Designing a nanobody against a PadR family regulator

The target was a PadR family transcriptional regulator from Halobacteria, possibly a single domain of it: MATFTGFQRDQLMVIAGLDNPSGQALKEDLEKEYDSEINHGRLYPNLDTLVYSGFVEKGTIDRRTNSHQITEEGRSALTDHLEWEQQYF

The starting nanobody, numbered sequentially along its chain, was: EVQLVESGGGLVQTGGSLRLSCTASGSISSFNSMGWYRQVPGTQYELVAGILSNGRTGYEDSVKGRFTISRDNAKNTLYLQMNSLKPEDTGMYYCAGLQFGSDNASWGQGTQVTVSS

Predicted starting complex, target first:
């Protein structure tokens, strides 16, 4: 399976923990963790890569706002990564 | 730093076709993912189509069946074939990409597409 970057992993983790978040909701949670701004031009290309990879499914909240939900494949990929991390703790 | 430059925009009548091109100053094969985005005046950027290095593609629902994204590593170019154009496709179209191992996207300056009714 193609690997994701650290930023993409963080996006995927936050999406898995929130209830069908918008891109804005995702951005705000990540900004709290990073204590820095995340611009639109960085956020969306990485998020869209997760969608094309089959890890995130886009939905619609309204005409201008999409929702995001982790897929079964995305959850499996994230779980595999967490298991890798766990061997060092 | 790899730069992206779009071309192929213009004015076209409803039902017409355009082919957008995006060339890279470095090798396009260094990109893990690439995509086309568009901005309607006064709104956020909207993903139109994307393609991964393994050839997997994705499309915004409103363009499925009408637009085709492709990349040609030999010509160092990303394409967007736009058929059956509608006035709502009007906007500034941007090429963007993520190189392998990077989460900082490269963005082009944009090319205008205007579809008249």
């Amino acid at each position: 399976m193609a690997t994701f970057t650290g930023f993409q992993r963080d996006q995927l983790m936050v999406i898995a923990g929130l209830d069908n978040p918008s891109g804005q909701a995702l951005k705000e949670d990540l900004e709290k963790e990073y204590d820095s701004e995340i611009n639109h031009g960085r956020l969306y290309p990485n998020l869209d890569t997760l969608v094309y990879s089959g890890f995130v499914e886009k939905g619609t909240i309204d005409r201008r706002t999409n929702s995001h939900q982790i897929t079964e494949e995305g959850r499996s990929a994230l779980t595999d990564h967490l298991e890798w991390e766990q061997q060092y703790f | 730093e790899v730069q992206l430059v779009e071309s192929g925009g213009g004015l076209v009548q409803t039902g017409g076709s355009l082919r957008l091109s995006c060339t890279a100053s470095g090798s396009i094969s260094s990109f893990n993912s690439m995509g086309w985005y568009r901005q309607v005046p006064g709104t956020q950027y909207e993903l139109v189509a994307g393609i991964l290095s393994n050839g997997r593609t994705g499309y915004e629902d409103s363009v499925k069946g009408r637009f085709t994204i492709s990349r040609d590593n030999a010509k160092n170019t990303l394409y967007l074939q736009m058929n059956s154009l509608k006035p709502e496709d009007t906007g500034m179209y941007y090429c963007a990409g993520l190189q392998f191992g990077s989460d900082n996207a490269s963005w082009g300056q944009g090319t205008q597409v205007t579809v008249s009714s």

No experiment backs these comparisons, as every structure and binding outcome is a computed prediction.

1. The first mutant carried N104→G in CDR3, and as a predicted binder it was on a par with the starting design. N104 had only grazed the target's R42, and glycine made no lasting contact, so there was apparently little to lose. The starting design remained the reference.

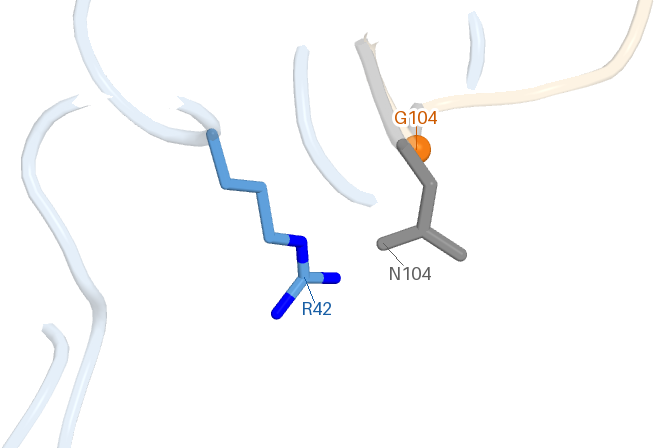
N104→G near the target's R42, with the old side chain in gray, the new one in orange and target residues in blue. These views use one predicted model apiece and draw its polar contacts as dashes; only those that persist from model to model count as bonds in the text.

2. S33→Y, in CDR1, gave a better predicted binder. The serine had rested against the target's T49 and hydrogen-bonded to it. Tyrosine gave up that bond but spread across P45, D48, T49 and Y52 on the target's helical face, and the broader coverage probably explained the gain. In CDR2, a backbone hydrogen bond to the target's Y52 moved from the binder's G50 to its G58. This mutant became the reference.

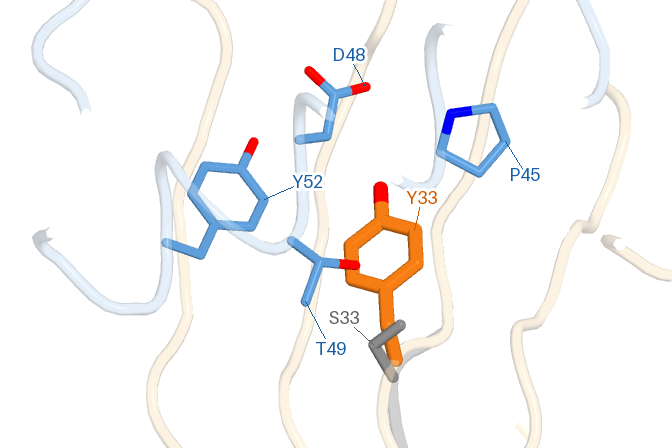
S33→Y with the target's P45, D48, T49 and Y52.

3. Combining Y33→S with Q99→R and N104→L in CDR3 produced a far poorer predicted binder. Serine recovered its hydrogen bond to the target's T49 but left the rest of the ring's footprint uncovered, and the binder's G58 lost its bond to the target's Y52. Neither new CDR3 residue held a contact. Removing the ring was the likeliest cause, though it was not isolated, and Y33 stayed.

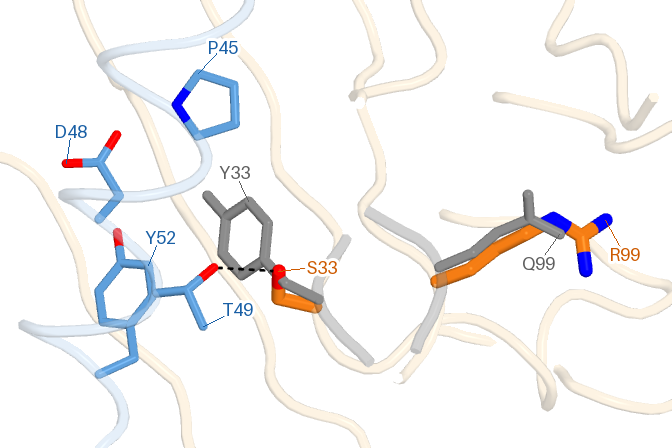
Y33→S and Q99→R, with the target's P45, D48, T49 and Y52.

4. With L52→H and G58→W in CDR2 and S102→N in CDR3, the mutant was a much poorer predicted binder. The binder's leucine had lain against the target's Y52 and S53, whereas histidine reached only Y52. Tryptophan met the target's Y52 and K58, but the backbone bond to Y52 returned to the binder's G50. N102 lost the serine's faint contacts with the target's T5 and N46. A large ring at 58 may have been hard to accommodate with Y33 also against the target's Y52.

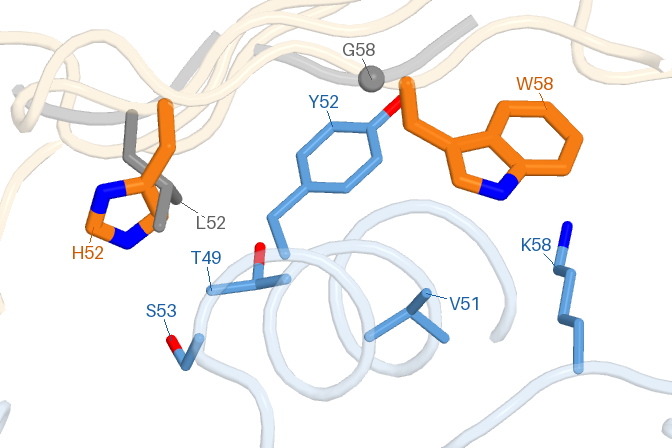
L52→H and G58→W, with the target's T49, V51, Y52, S53 and K58.

5. Three CDR2 substitutions, L52→I, R56→K and G58→P, made a poorer predicted binder. Isoleucine kept contact with the target's Y52 but not S53, and lysine lost the arginine's hydrogen bond to the S53 backbone. Proline, which has no backbone NH to donate, leaned on the target's Y52 without bonding to it, and the binder's Y33 slipped off that residue. Any of these losses could have contributed, and the reference stood.

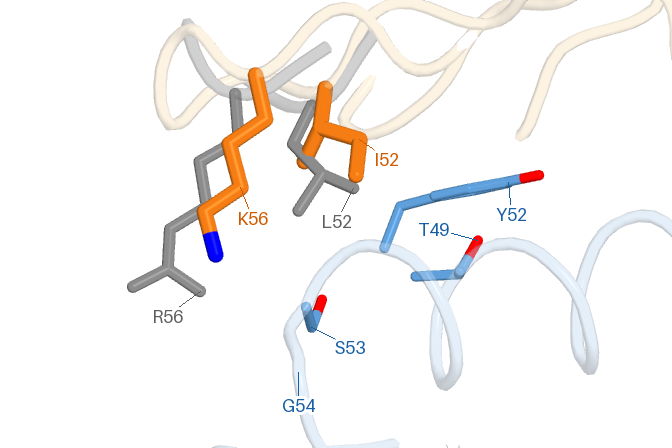
L52→I and R56→K, with the target's T49, Y52, S53 and G54.

6. On its own, G58→H yielded a far poorer predicted binder. Histidine lay against the target's Y52 in place of the glycine's backbone bond. Meanwhile the binder's Y33 lost the target's D48, and its L52 lost the target's S53. In this setting, the added side chain seemed to unsettle its neighbors.

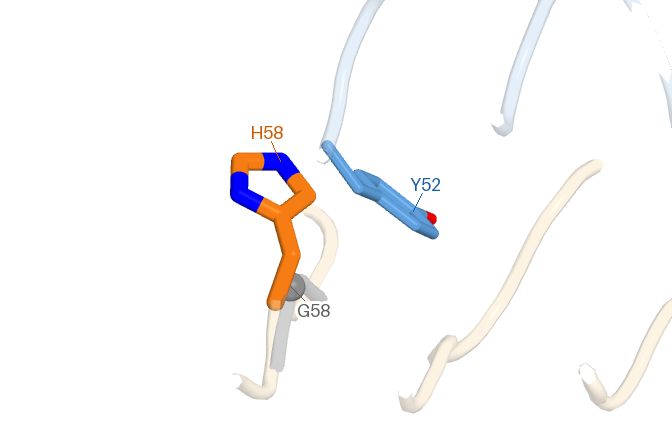
G58→H beside the target's Y52.

7. The mutant with Y33→R, G50→N and Y59→F was a much poorer predicted binder, and it could not be placed reliably on the target. The binder's G50 and Y59, both in CDR2, had only skimmed the target's Y52, while Y33 had covered a broad patch. A flexible, charged arginine was plausibly a poor stand-in for that ring, but there were no dependable contacts to confirm it.

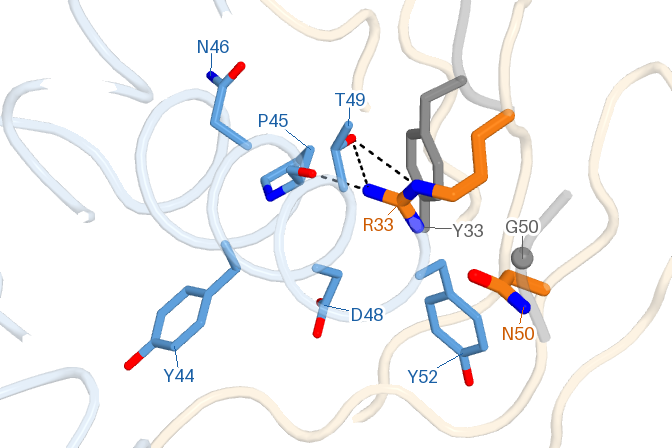
Y33→R and G50→N, with the target's Y44, P45, N46, D48, T49 and Y52.

8. N32→H and Y33→F in CDR1, together with S102→N, resulted in a poorer predicted binder. Phenylalanine covered the same target residues as tyrosine, H32 brushed the target's Q8 and T49, and N102 had no stable partner. The contacts changed too little to explain the decline. The reference still differed from the start only by Y33.

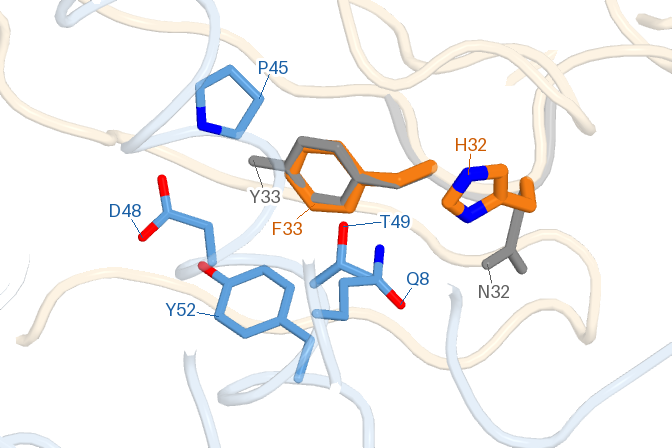
Y33→F and N32→H, with the target's Q8, P45, D48, T49 and Y52.

9. A far poorer predicted binder, with no dependable binding arrangement, came from L52→F, L98→T and D103→Y. In the reference's CDR3, L98 had sat against the target's P45 and N46. D103 had touched the target's F7, formed a salt bridge with R42 and made a backbone hydrogen bond to N46. Tyrosine could not supply that negative charge, and threonine offered less nonpolar surface than leucine. Either loss, or the larger ring at 52, might have been responsible.

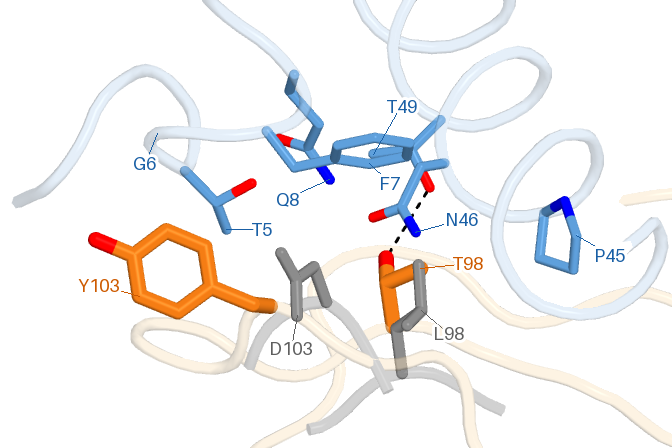
L98→T and D103→Y, with the target's T5, G6, F7, Q8, P45, N46 and T49.

10. Y33→R, L52→F and N104→L together also made a much poorer predicted binder. Its position on the target was uncertain, so no new contacts could be read. The substitutions at 33 and 52 both altered residues that had rested on the target's Y52, making them likelier culprits than the peripheral one at 104.

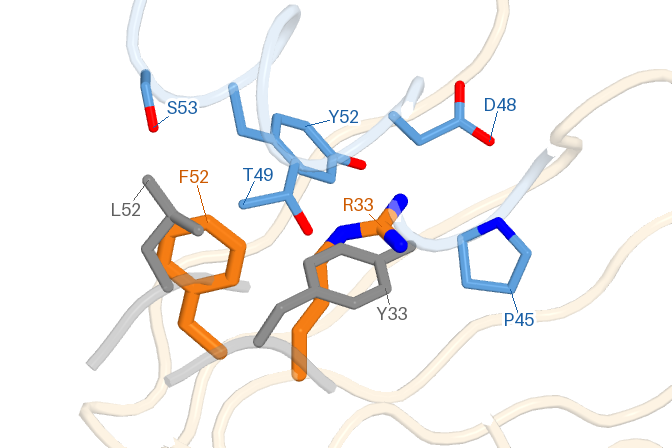
Y33→R and L52→F, with the target's P45, D48, T49, Y52 and S53.

11. The mutant bearing N32→E, S102→N and N104→Q was a better predicted binder. All three sat at the rim of the interface. E32 lightly touched the target's T3 and Q8 as well as T49, N102 grazed T5, and Q104 brushed R42 as asparagine had. Polar side chains generally suit such partly exposed sites, but these faint contacts did not account for the gain. All three were carried into the new reference, alongside Y33.

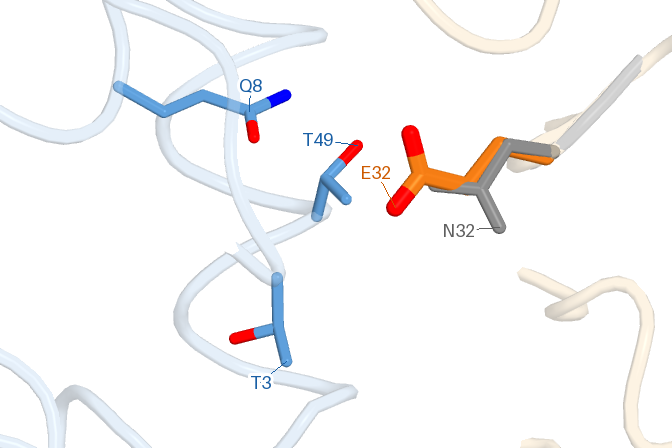
N32→E with the target's T3, Q8 and T49.

12. G50→P, R56→Y and L98→N left the nanobody a far poorer predicted binder, without a trustworthy placement. Proline would have constrained the start of CDR2, tyrosine replaced an arginine that had bonded to the backbone of the target's Y52, and asparagine put a polar group where leucine had met the target's P45 and N46. Their effects could not be separated.

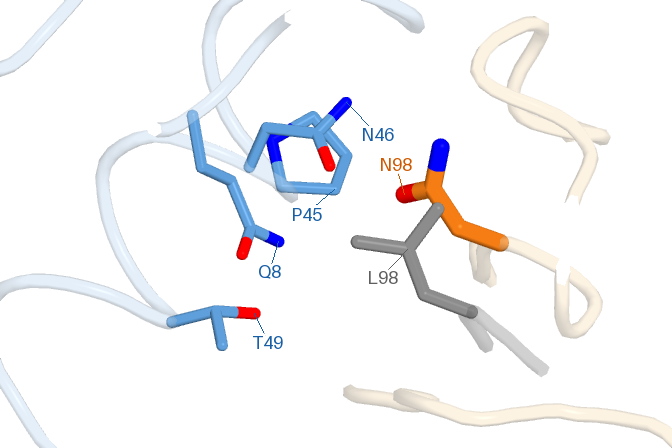
L98→N with the target's Q8, P45, N46 and T49.

13. Bringing together Y33→R, G58→S and Q104→V gave a much poorer predicted binder, again with no well-defined complex. Both the ring at 33 and the glycine that had bonded to the target's Y52 were gone. Arginine at 33 had now accompanied this outcome with different partners, which cast suspicion on it without isolating it.

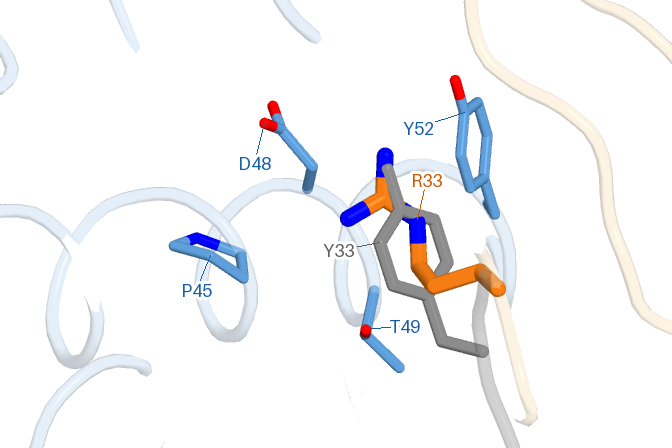
Y33→R with the target's P45, D48, T49 and Y52.

14. G58→H was tried alone on the updated reference, and the mutant was a far poorer predicted binder. As before, histidine traded the backbone bond to the target's Y52 for side-chain contact. The new rim residues had evidently not made that trade worthwhile.

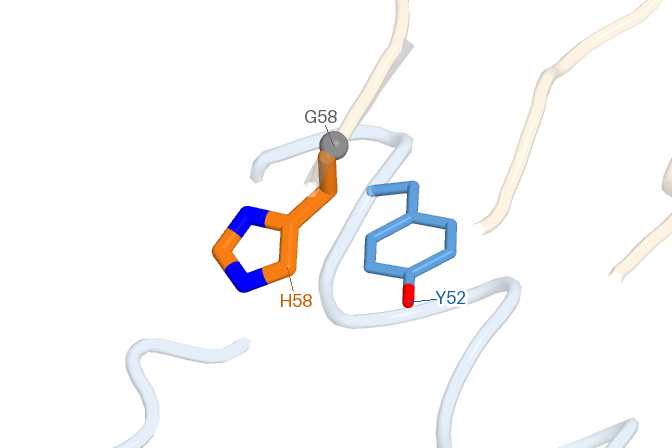
G58→H next to the target's Y52.

15. With G50→L, Y59→K and N102→T, the nanobody became a much poorer predicted binder. Leucine reached the target's D48 and Y52, but the binder's Y33 lost the target's T49 and Y52, and G58 lost its backbone bond. K59 and T102 made only glancing contacts. The pattern suggested that L50 and Y33 were competing for the same space, and the reference was kept.

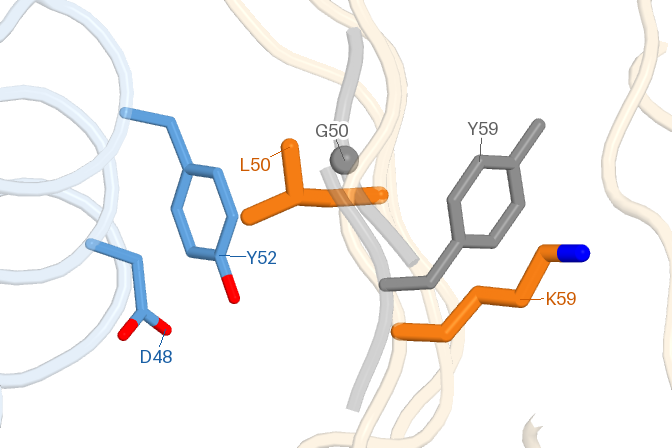
G50→L and Y59→K, with the target's D48 and Y52.

16. Y33→S, G50→I and G58→H in combination produced a better predicted binder. Serine again hydrogen-bonded to the target's T49, isoleucine covered D48 and Y52, and histidine lay against Y52. The binder's E32 and L98 also settled against T49, although L98 left the target's P45 and R56 lost its backbone bond. Each substitution, or a close relative, had appeared in a poorer mutant. Probably the small serine freed room for I50 and H58, which in turn replaced much of the tyrosine's coverage. All three entered the reference.

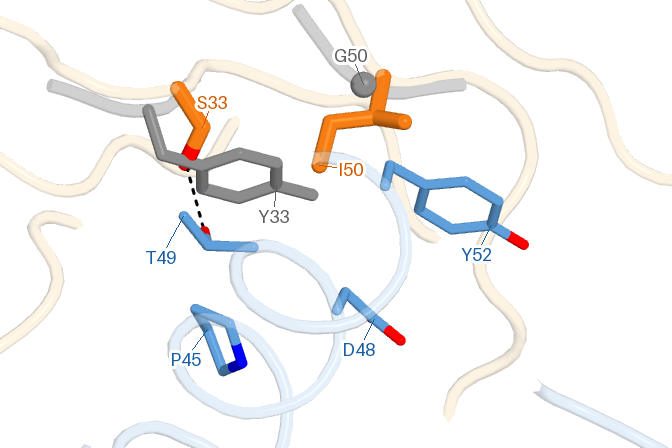
Y33→S and G50→I, with the target's P45, D48, T49 and Y52.

17. The substitutions S33→R, I50→V and G101→L made for a far poorer predicted binder that had no reliable position on the target. Arginine removed the serine that bonded to the target's T49, valine shortened the side chain covering D48 and Y52, and leucine added bulk to CDR3 near T5. The result fitted the earlier suspicion of arginine at 33, though the other two could have contributed.

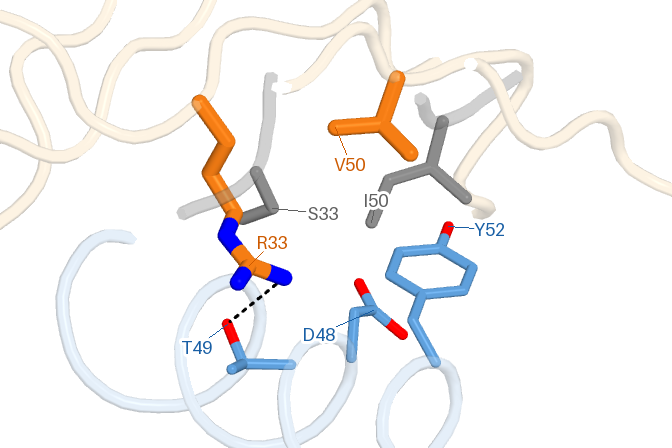
S33→R and I50→V, with the target's D48, T49 and Y52.

18. I50→G, H58→G and Q104→P gave a much poorer predicted binder. Both glycines made backbone hydrogen bonds to the target's Y52, the binder's R56 regained its bond, and Y37 and L98 met the target's P45. However, L98 left T49, and P104 held no contact. With serine at 33, the recovered bonds apparently could not replace side-chain coverage of the target's D48 and Y52, although the proline may also have hurt.

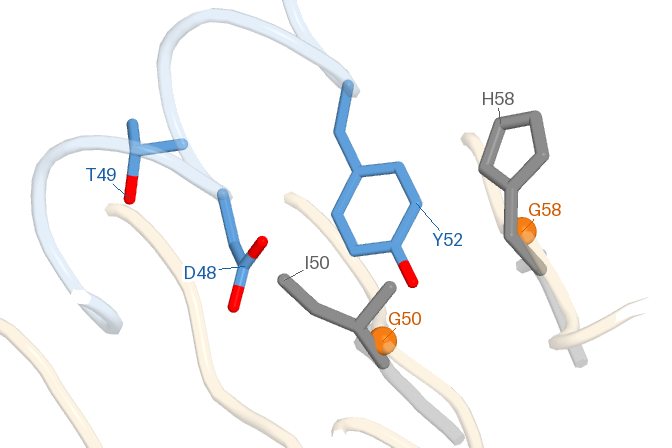
I50→G and H58→G, with the target's D48, T49 and Y52.

The best design overall was mutant 16, a far better predicted binder than the start, with a confidently modelled interface. It retained N32→E, G50→I, G58→H, S102→N and N104→Q, while position 33 had returned to serine.

Its sequence was: EVQLVESGGGLVQTGGSLRLSCTASGSISSFESMGWYRQVPGTQYELVAIILSNGRTHYEDSVKGRFTISRDNAKNTLYLQMNSLKPEDTGMYYCAGLQFGNDQASWGQGTQVTVSS

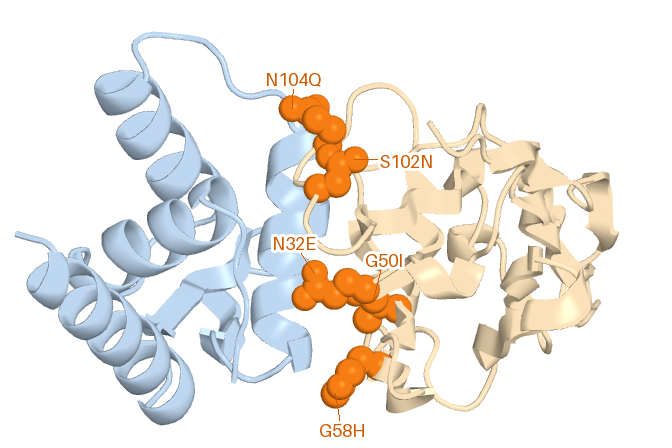
The final complex, with the target in pale blue, the binder in pale orange and side chains that differ from the start as orange spheres.

Taken together, the predictions favored close, uncrowded coverage of the target's D48, T49 and Y52. Tyrosine at binder position 33 served when 50 and 58 were glycines. The best arrangement instead paired a small hydrogen-bonding serine at 33 with nonpolar I50 and the ring of H58, alongside L47 and L52 around the target's Y52.

In CDR3, the favored designs kept acidic D103 opposite the target's R42 and nonpolar L98 against its helix at N46, though neither was tested alone. Polar E32, N102 and Q104 were favored as a group at the rim. Other contacts came from binder residues that were never varied: Y37 bonded to the target's D48, Q44 met H40, A105 lay against P45, and W107 covered G41 and P45.

The predictions argued against arginine at 33, against bulk at 50 or 58 while Y33 was present, and against leaving all three positions small. These three sites were best chosen together, since the same histidine at 58 belonged to far poorer predicted binders in one setting and to the best in another.